# Mutations in a nanobody designed against an ArsR family regulator

The target is an ArsR family transcriptional regulator, or possibly one domain of it.

Target sequence: MNDYKNQILEILKNSEQPMDVEKIREAAGIGNWNTALKHLLELKLQGIIEGQKTTKSWVFWIKKEASER

Starting nanobody (VHH), numbered sequentially along the chain: QVQLQESGGGLVQAGGSLRLSCAASGNISRILTMGWYRQAPGKEREFVASIDSDGITKYADSVKGRFTISRDNAKNTVYLQMNSLKPEDTAVYYCAVVVEGYDSDESYQDYWGQGTQVTVSS

The two are predicted to dock like this:
């Protein structure tokens, strides 16, 4: 798993609220919005994080009960 | 722009097996991660299994050792082999994919299938 996915997971574990892609991108130090979205969508389909499309973007979070298993 | 065609669902007795398939077609540069989810009546959709472009798999605890995900990149198809089926596996099973498109504004997107019913009788 590359460093971006690990950084994203750490950020989401420390967040009490769902985070949008841009806030995750900035916190993880990722330069490209599409790069951040790629990693987030892969983590979501891998069952590691949750995500929901909004009107203009996506929000992502870790479901604590699922993530601790 | 991308279509997913699921197949292989049906009715089976407990202890039996089914193999699900999902073929992706359309405006696809590359398929990254593919996966299977399920939703039983009155429950939220749950993760079942995923396989990434390097062939790395992940499984929900409830299906480990019984279900096997695989993919055929030449056919853009993902499979779910379901063995030792239990009544609690009864659900609509959905495939999902993360694709890389050709347009930079929409380079990555997920797509979801219509679902295929799996019913396991006791």
């Amino acid at each position: 798993m590359n460093d971006y996915k690990n950084q994203i997971l750490e950020i989401l574990k420390n967040s009490e609220q769902p985070m949008d892609v841009e806030k995750i991108r900035e916190a993880a130090g990722i330069g490209n919005w599409n790069t951040a979205l790629k990693h987030l969508l892969e983590l979501k389909l891998q069952g590691i994080i949750e995500g929901q499309k909004t009107t203009k973007s996506w929000v992502f979070w870790i479901k604590k009960e699922a993530s601790e298993r | 722009q991308v279509q997913l065609q699921e197949s292989g669902g049906g009715l089976v007795q407990a202890g039996g097996s089914l193999r699900l398939s999902c073929a992706a077609s359309g405006n696809i540069s590359r398929i990254l991660t593919m996966g299977w989810y399920r939703q039983a009546p009155g429950k939220e959709r749950e993760f079942v299994a995923s396989i990434d472009s390097d062939g790395i798999t992940k499984y929900a605890d409830s299906v480990k050792g019984r279900f096997t995900i695989s993919r055929d990149n030449a056919k853009n198809t993902v499979y779910l082999q379901m063995n030792s089926l239990k009544p609690e596996d009864t659900a609509v099973y959905y495939c999902a994919v993360v694709v890389e498109g050709y347009d930079s504004d929409e380079s990555y997107q997920d797509y979801w299938g219509q679902g295929t019913q799996v019913t396991v009788s006791s």

All structures and binding outcomes here are computed predictions, with no affinity measurement behind them.

## Trial 1: S107→T

S107→T, in the nanobody's CDR3, comes out about level with the parent in the prediction. Serine only grazes the target's helical N34, and threonine, with one more methyl group, does the same. Elsewhere, the binder's R30 is no longer close to the like-charged target K38, and the binder's K58 loses contact with target I48. The parent, meaning the best design so far, stays unchanged.

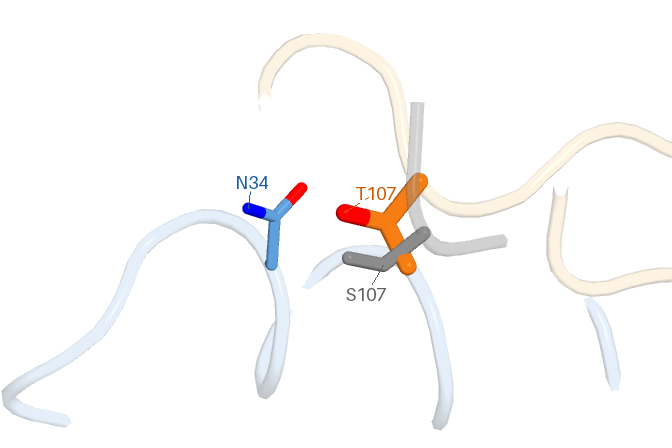
S107→T beside target N34, with the old side chain in gray, the new one in orange and target residues in blue. Only one of the repeated predictions is pictured each time, with dashes for its possible hydrogen bonds; the text follows the consensus of the predictions, so the two can differ.

## Trial 2: I31→V

I31→V shortens a CDR1 side chain by one carbon and comes out ahead in the prediction. Neither isoleucine nor valine holds a consistent contact with the target, so the contacts do not explain the gain. V31 is carried forward.

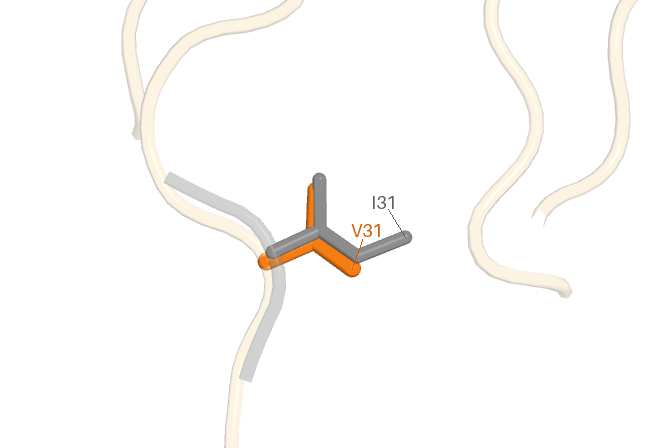
I31→V, with no target residue near enough to be drawn.

## Trial 3: S50→G

With S50→G in CDR2, the design comes out far behind in the prediction. The parent's serine rests against target Q46, whereas the glycine variant has no reliably modelled binding arrangement. Removing the side chain may leave a gap beside Q46 or loosen the local backbone. S50 stays.

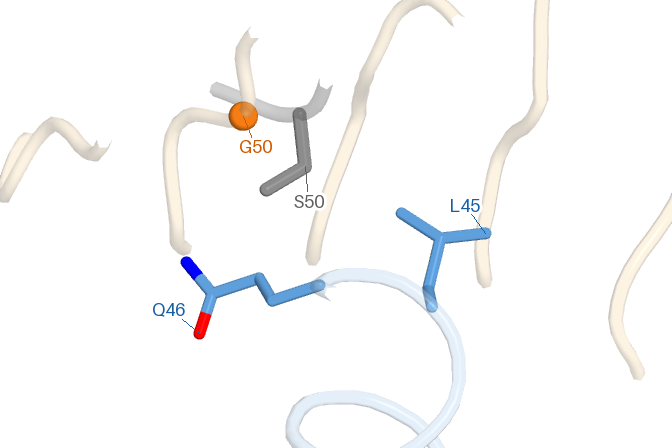
S50→G with target L45 and Q46.

## Trial 4: D52→S

The prediction puts D52→S, also in CDR2, roughly even with the parent. Neither residue makes a lasting target contact, which suggests that the negative charge matters little here. The binder's S107 gains a backbone hydrogen bond to target N34, without an overall advantage. The mutation is not kept.

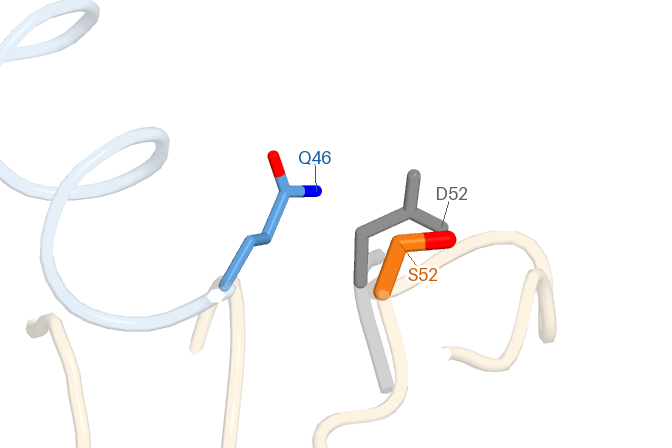
D52→S with target Q46.

## Trial 5: D110→N

D110→N in CDR3 falls far behind the parent in the prediction. The aspartate forms a salt bridge with the target's helical K44, and with asparagine the complex can no longer be modelled with confidence. Because asparagine is nearly the same size but neutral, the lost charge pairing is the likely cause. D110 is retained.

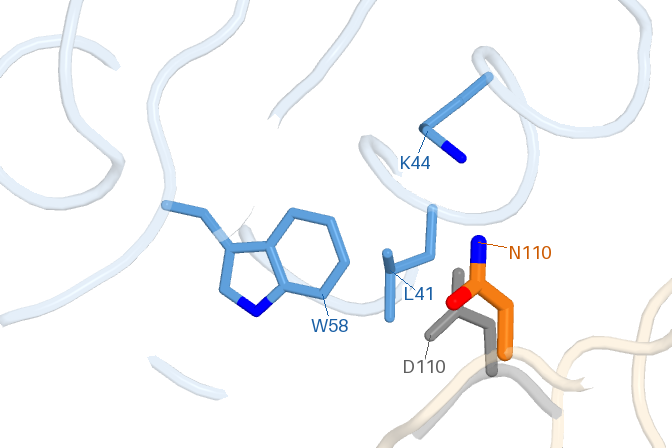
D110→N with target L41, K44 and W58.

## Trial 6: G35→I

Making G35→I in CDR1 leaves the design far behind in the prediction. The glycine lies just within reach of target L45, and the isoleucine variant has no dependable placement on the target. A branched side chain probably needs space that the parent leaves free for the target helix. G35 stays.

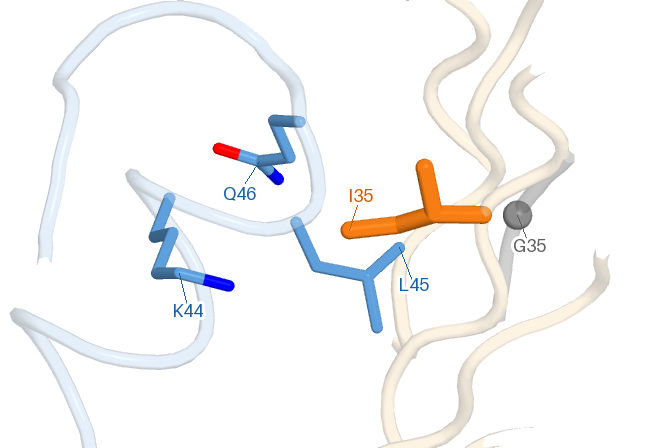
G35→I laid onto the parent's pose, with target K44, L45 and Q46.

## Trial 7: A96→Q

A96→Q, in CDR3, comes out far behind in the prediction. Alanine sets its methyl group against target L45, while the way the glutamine variant would bind is uncertain. A longer, polar side chain plausibly fits poorly in a close contact with leucine. The parent keeps A96.

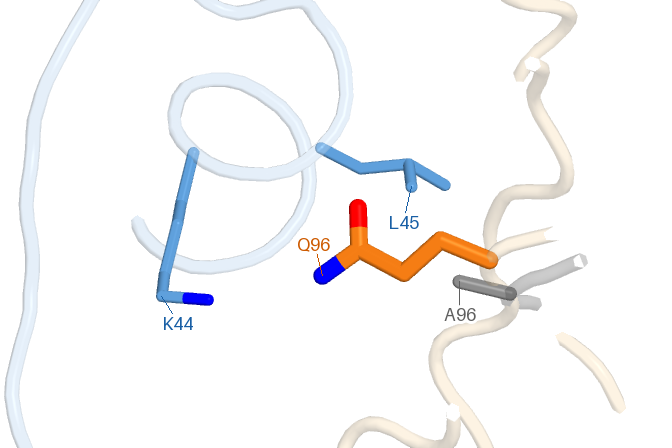
A96→Q with target K44 and L45.

## Trial 8: G35→L

The prediction places G35→L far behind the parent. Glycine's light touch on target L45 again gives way to a complex that cannot be modelled reliably. Leucine branches farther from the backbone than isoleucine, yet both fare badly, which points to bulk more than to a particular shape. Glycine remains.

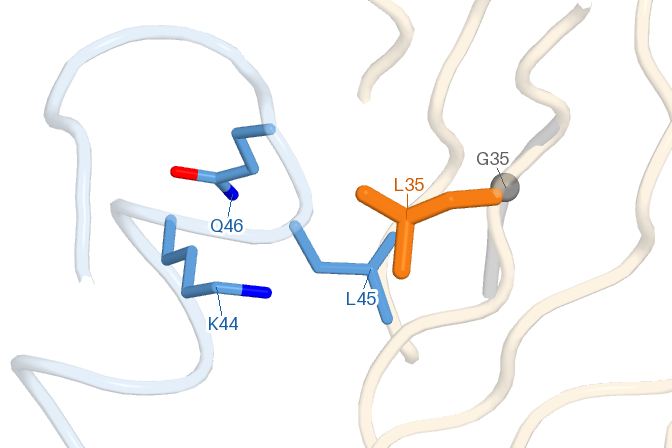
G35→L laid onto the parent's pose, with target K44, L45 and Q46.

## Trial 9: T33→A

T33→A in CDR1 comes out on a par with the parent in the prediction. Threonine hydrogen-bonds to target E42 and lies against both E42 and L45, whereas alanine keeps only the L45 contact. The hydrogen bond therefore appears dispensable when a small side chain still meets the leucine. With no gain, T33 stays.

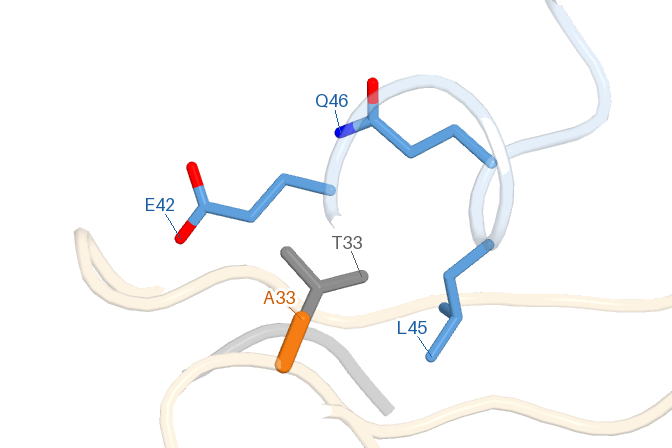
T33→A with target E42, L45 and Q46.

## Trial 10: T33→Q

For T33→Q, the prediction has the design behind the parent. Threonine's contacts with target E42 and L45 have no trustworthy counterpart, since the variant's position on the target is uncertain. Glutamine can also donate a hydrogen bond, but the tolerance of alanine suggests that being short matters more here. The mutation is dropped.

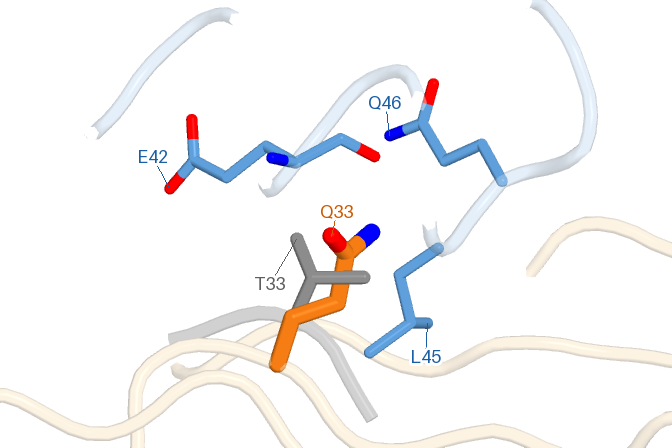
T33→Q with target E42, L45 and Q46.

## Trial 11: S107→P

S107→P comes out far ahead in the prediction. Where serine only brushes target N34, the proline ring sits firmly against it. Proline also restricts the backbone and may hold CDR3 in a shape that suits the target helix, which threonine would not do in the same way. The design with V31 and P107 becomes the parent.

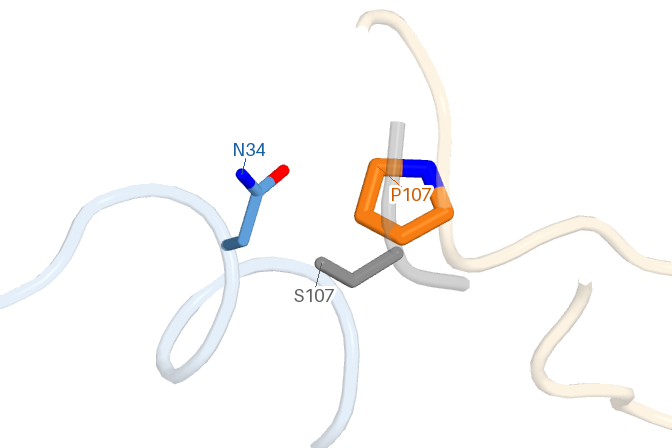
S107→P beside target N34.

## Trial 12: P107→E

P107→E puts the design far behind its new parent in the prediction. Proline's contact with target N34 disappears, and glutamate finds no stable partner on the target. A flexible, charged side chain supplies neither the ring's compact surface nor its backbone restraint, and either loss could contribute. P107 is retained.

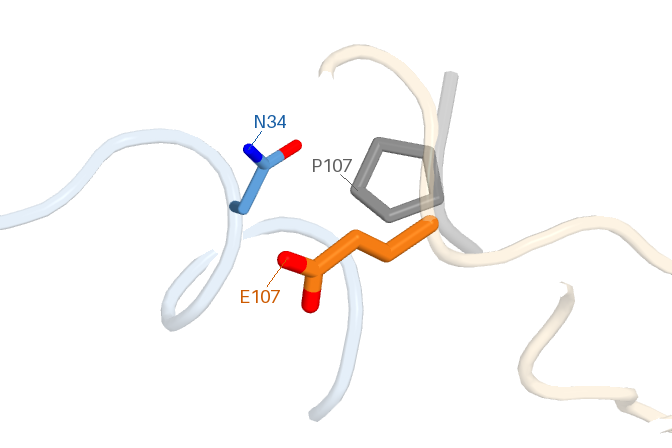
P107→E beside target N34.

## Trial 13: T33→Y

In the prediction, T33→Y ends up far behind. Threonine fits against target E42 and L45 and hydrogen-bonds to E42, but the tyrosine variant yields no convincing bound arrangement. With alanine level, glutamine behind and tyrosine far behind, the likely constraint is limited room against the helix. T33 remains.

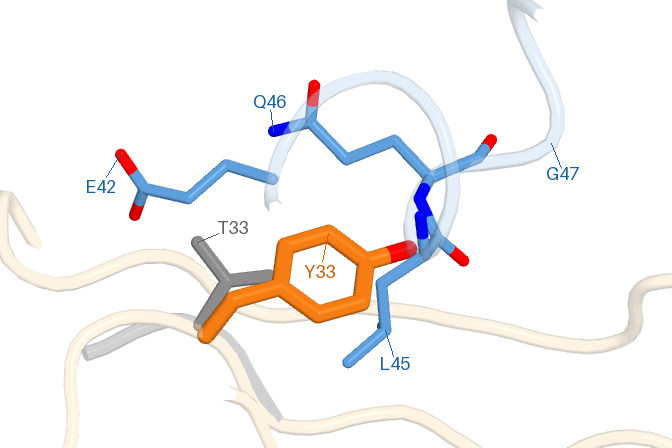
T33→Y laid onto the parent's pose, with target E42, L45, Q46 and G47.

## Trial 14: Y108→E

The CDR3 mutation Y108→E comes out far behind in the prediction. Tyrosine lies against N34 and K38 on the target helix, and with glutamate the binding geometry becomes uncertain. Although a carboxylate could in principle pair with K38, the broad aromatic surface seems to be worth more here. Y108 stays.

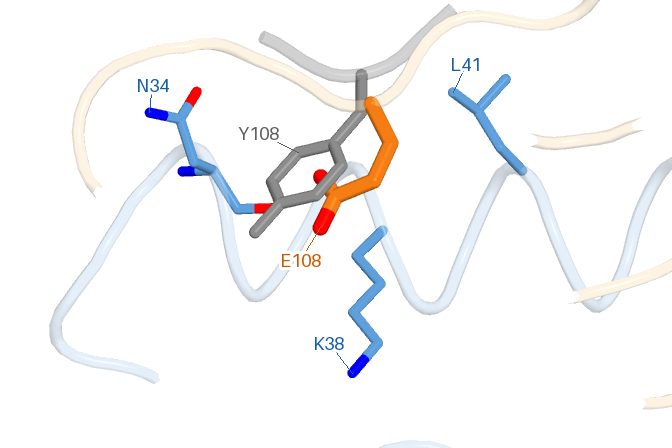
Y108→E with target N34, K38 and L41.

## Trial 15: V98→F

V98→F, in CDR3, trails far behind the parent in the prediction. Valine contacts target L41, E42 and L45, and phenylalanine keeps these while also reaching K38.

The surrounding interface changes too. The binder's Y37 gains contact with target L45, and its K58 with target Q46. However, binder L32 loses target K38, binder T33 no longer rests against target E42, and Y37 loses its hydrogen bond to the backbone of target G47. The larger ring probably shifts the fit of the whole helix. V98 is kept.

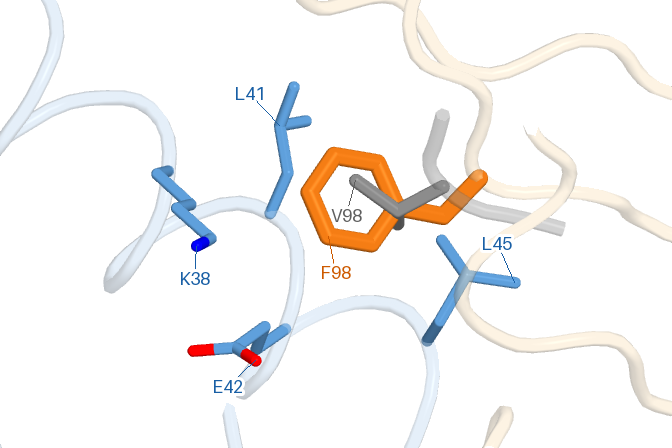
V98→F with target K38, L41, E42 and L45.

## Trial 16: V98→I

The prediction has V98→I far behind the parent. Isoleucine meets the same target residues as valine: L41, E42 and L45. As with phenylalanine, the binder's Y37 gains contact with target L45 but loses its hydrogen bond to the target G47 backbone, and binder T33 stops resting against E42. This shared pattern suggests that even one extra carbon disturbs a snug fit. Valine stays.

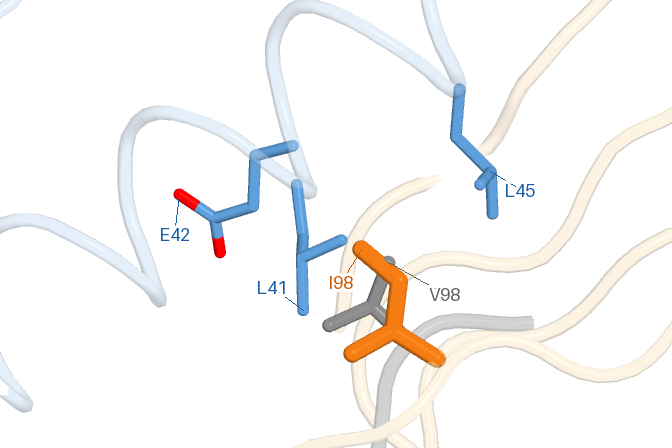
V98→I with target L41, E42 and L45.

## Trial 17: P107→Y

With P107→Y, the design comes out behind in the prediction. Tyrosine lies against target N34 as proline does, and the binder's Y37 gains contact with target L45. The deficit is smaller than for glutamate, which loses N34. This fits the idea that covering N34 helps and that proline adds something more, perhaps rigidity. The parent keeps P107.

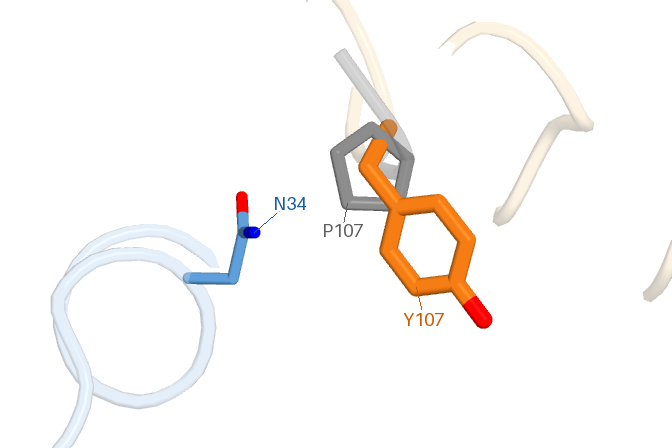
P107→Y beside target N34.

## Trial 18: K58→R

K58→R in CDR2 comes out ahead of the parent in the prediction. The lysine rests against I48 in a target loop. Arginine preserves that contact and adds a hydrogen bond to the backbone of target Q46. Both residues are positive, so the gain probably reflects the reach and hydrogen-bonding geometry of the guanidinium group. R58 is carried forward with V31 and P107.

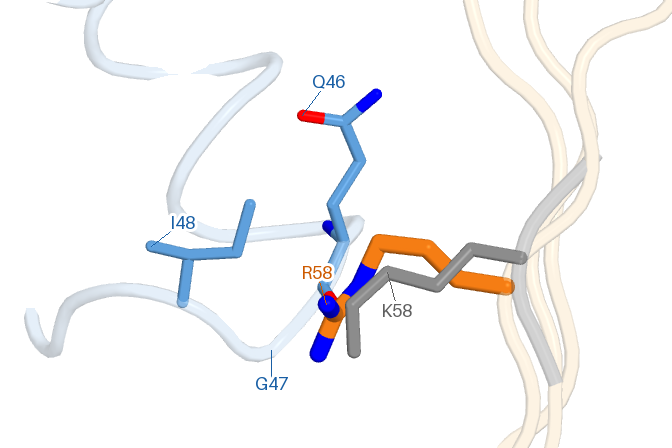
K58→R with target Q46, G47 and I48.

## Trial 19: R58→T

R58→T drops the design far behind in the prediction. Arginine's hydrogen bond to the target Q46 backbone and its contact with target I48 both vanish, with nothing persistent in their place. Threonine is presumably too short to span a gap that lysine and arginine can cross. R58 is retained.

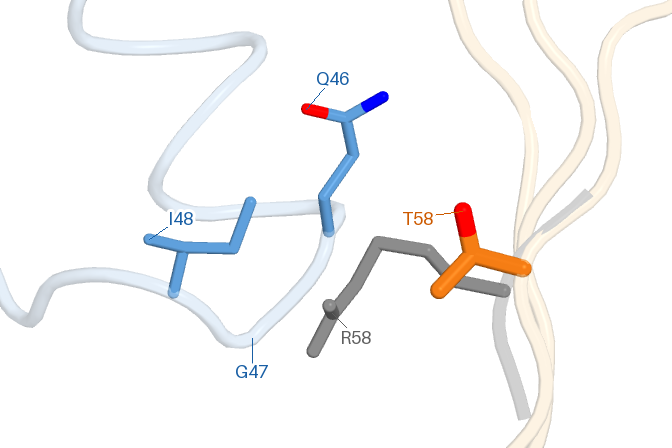
R58→T with target Q46, G47 and I48.

## Final design

The best design is the one from trial 18, carrying I31→V, S107→P and K58→R. It comes out far ahead of the starting nanobody in the prediction, and its interface is modelled with confidence.

Final sequence: QVQLQESGGGLVQAGGSLRLSCAASGNISRVLTMGWYRQAPGKEREFVASIDSDGITRYADSVKGRFTISRDNAKNTVYLQMNSLKPEDTAVYYCAVVVEGYDSDEPYQDYWGQGTQVTVSS

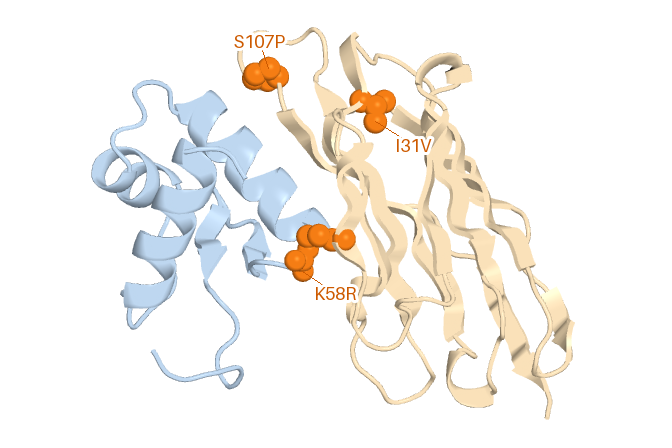
The final complex, with the target in pale blue, the binder in pale orange and the side chains that differ from the start as orange spheres.

## What the predictions favor against this target

The interface centers on the target's helical stretch from N34 to Q46 and the adjoining loop residues G47 and I48. Around target L45, the predictions favor small binder side chains: glycine at 35, alanine at 96, threonine or alanine at 33, and valine at 98. Every enlargement tried at these positions falls behind, even when it is hydrophobic or adds contacts. Shrinking has limits too, as serine is favored over glycine at binder position 50, beside target Q46.

Toward the other end of the helix, the favored binder residues are proline at 107, against target N34, and tyrosine at 108, across N34 and K38. Glutamate is a choice to avoid at both. Binder position 110 appears to need a negative charge for target K44. At binder position 58, arginine does best, reaching both target I48 and the Q46 backbone, while the short threonine fares poorly. Valine is preferred to isoleucine at binder position 31, for reasons the contacts do not reveal.

Other contacts in the final model are untested by mutation. The binder's framework Y37 hydrogen-bonds to the backbone of target K44, L45 and G47, and its F47 lies against target Q46 and G47. Binder E106 forms a salt bridge with target K53, and binder L32 rests against target K38, which also has the like-charged binder R30 nearby.

Overall, the predictions favor a close, uncrowded fit around target L45, flanked by ring side chains at N34, an acid at K44 and an arginine reaching Q46. They disfavor added bulk in the center and the loss of those flanking contacts.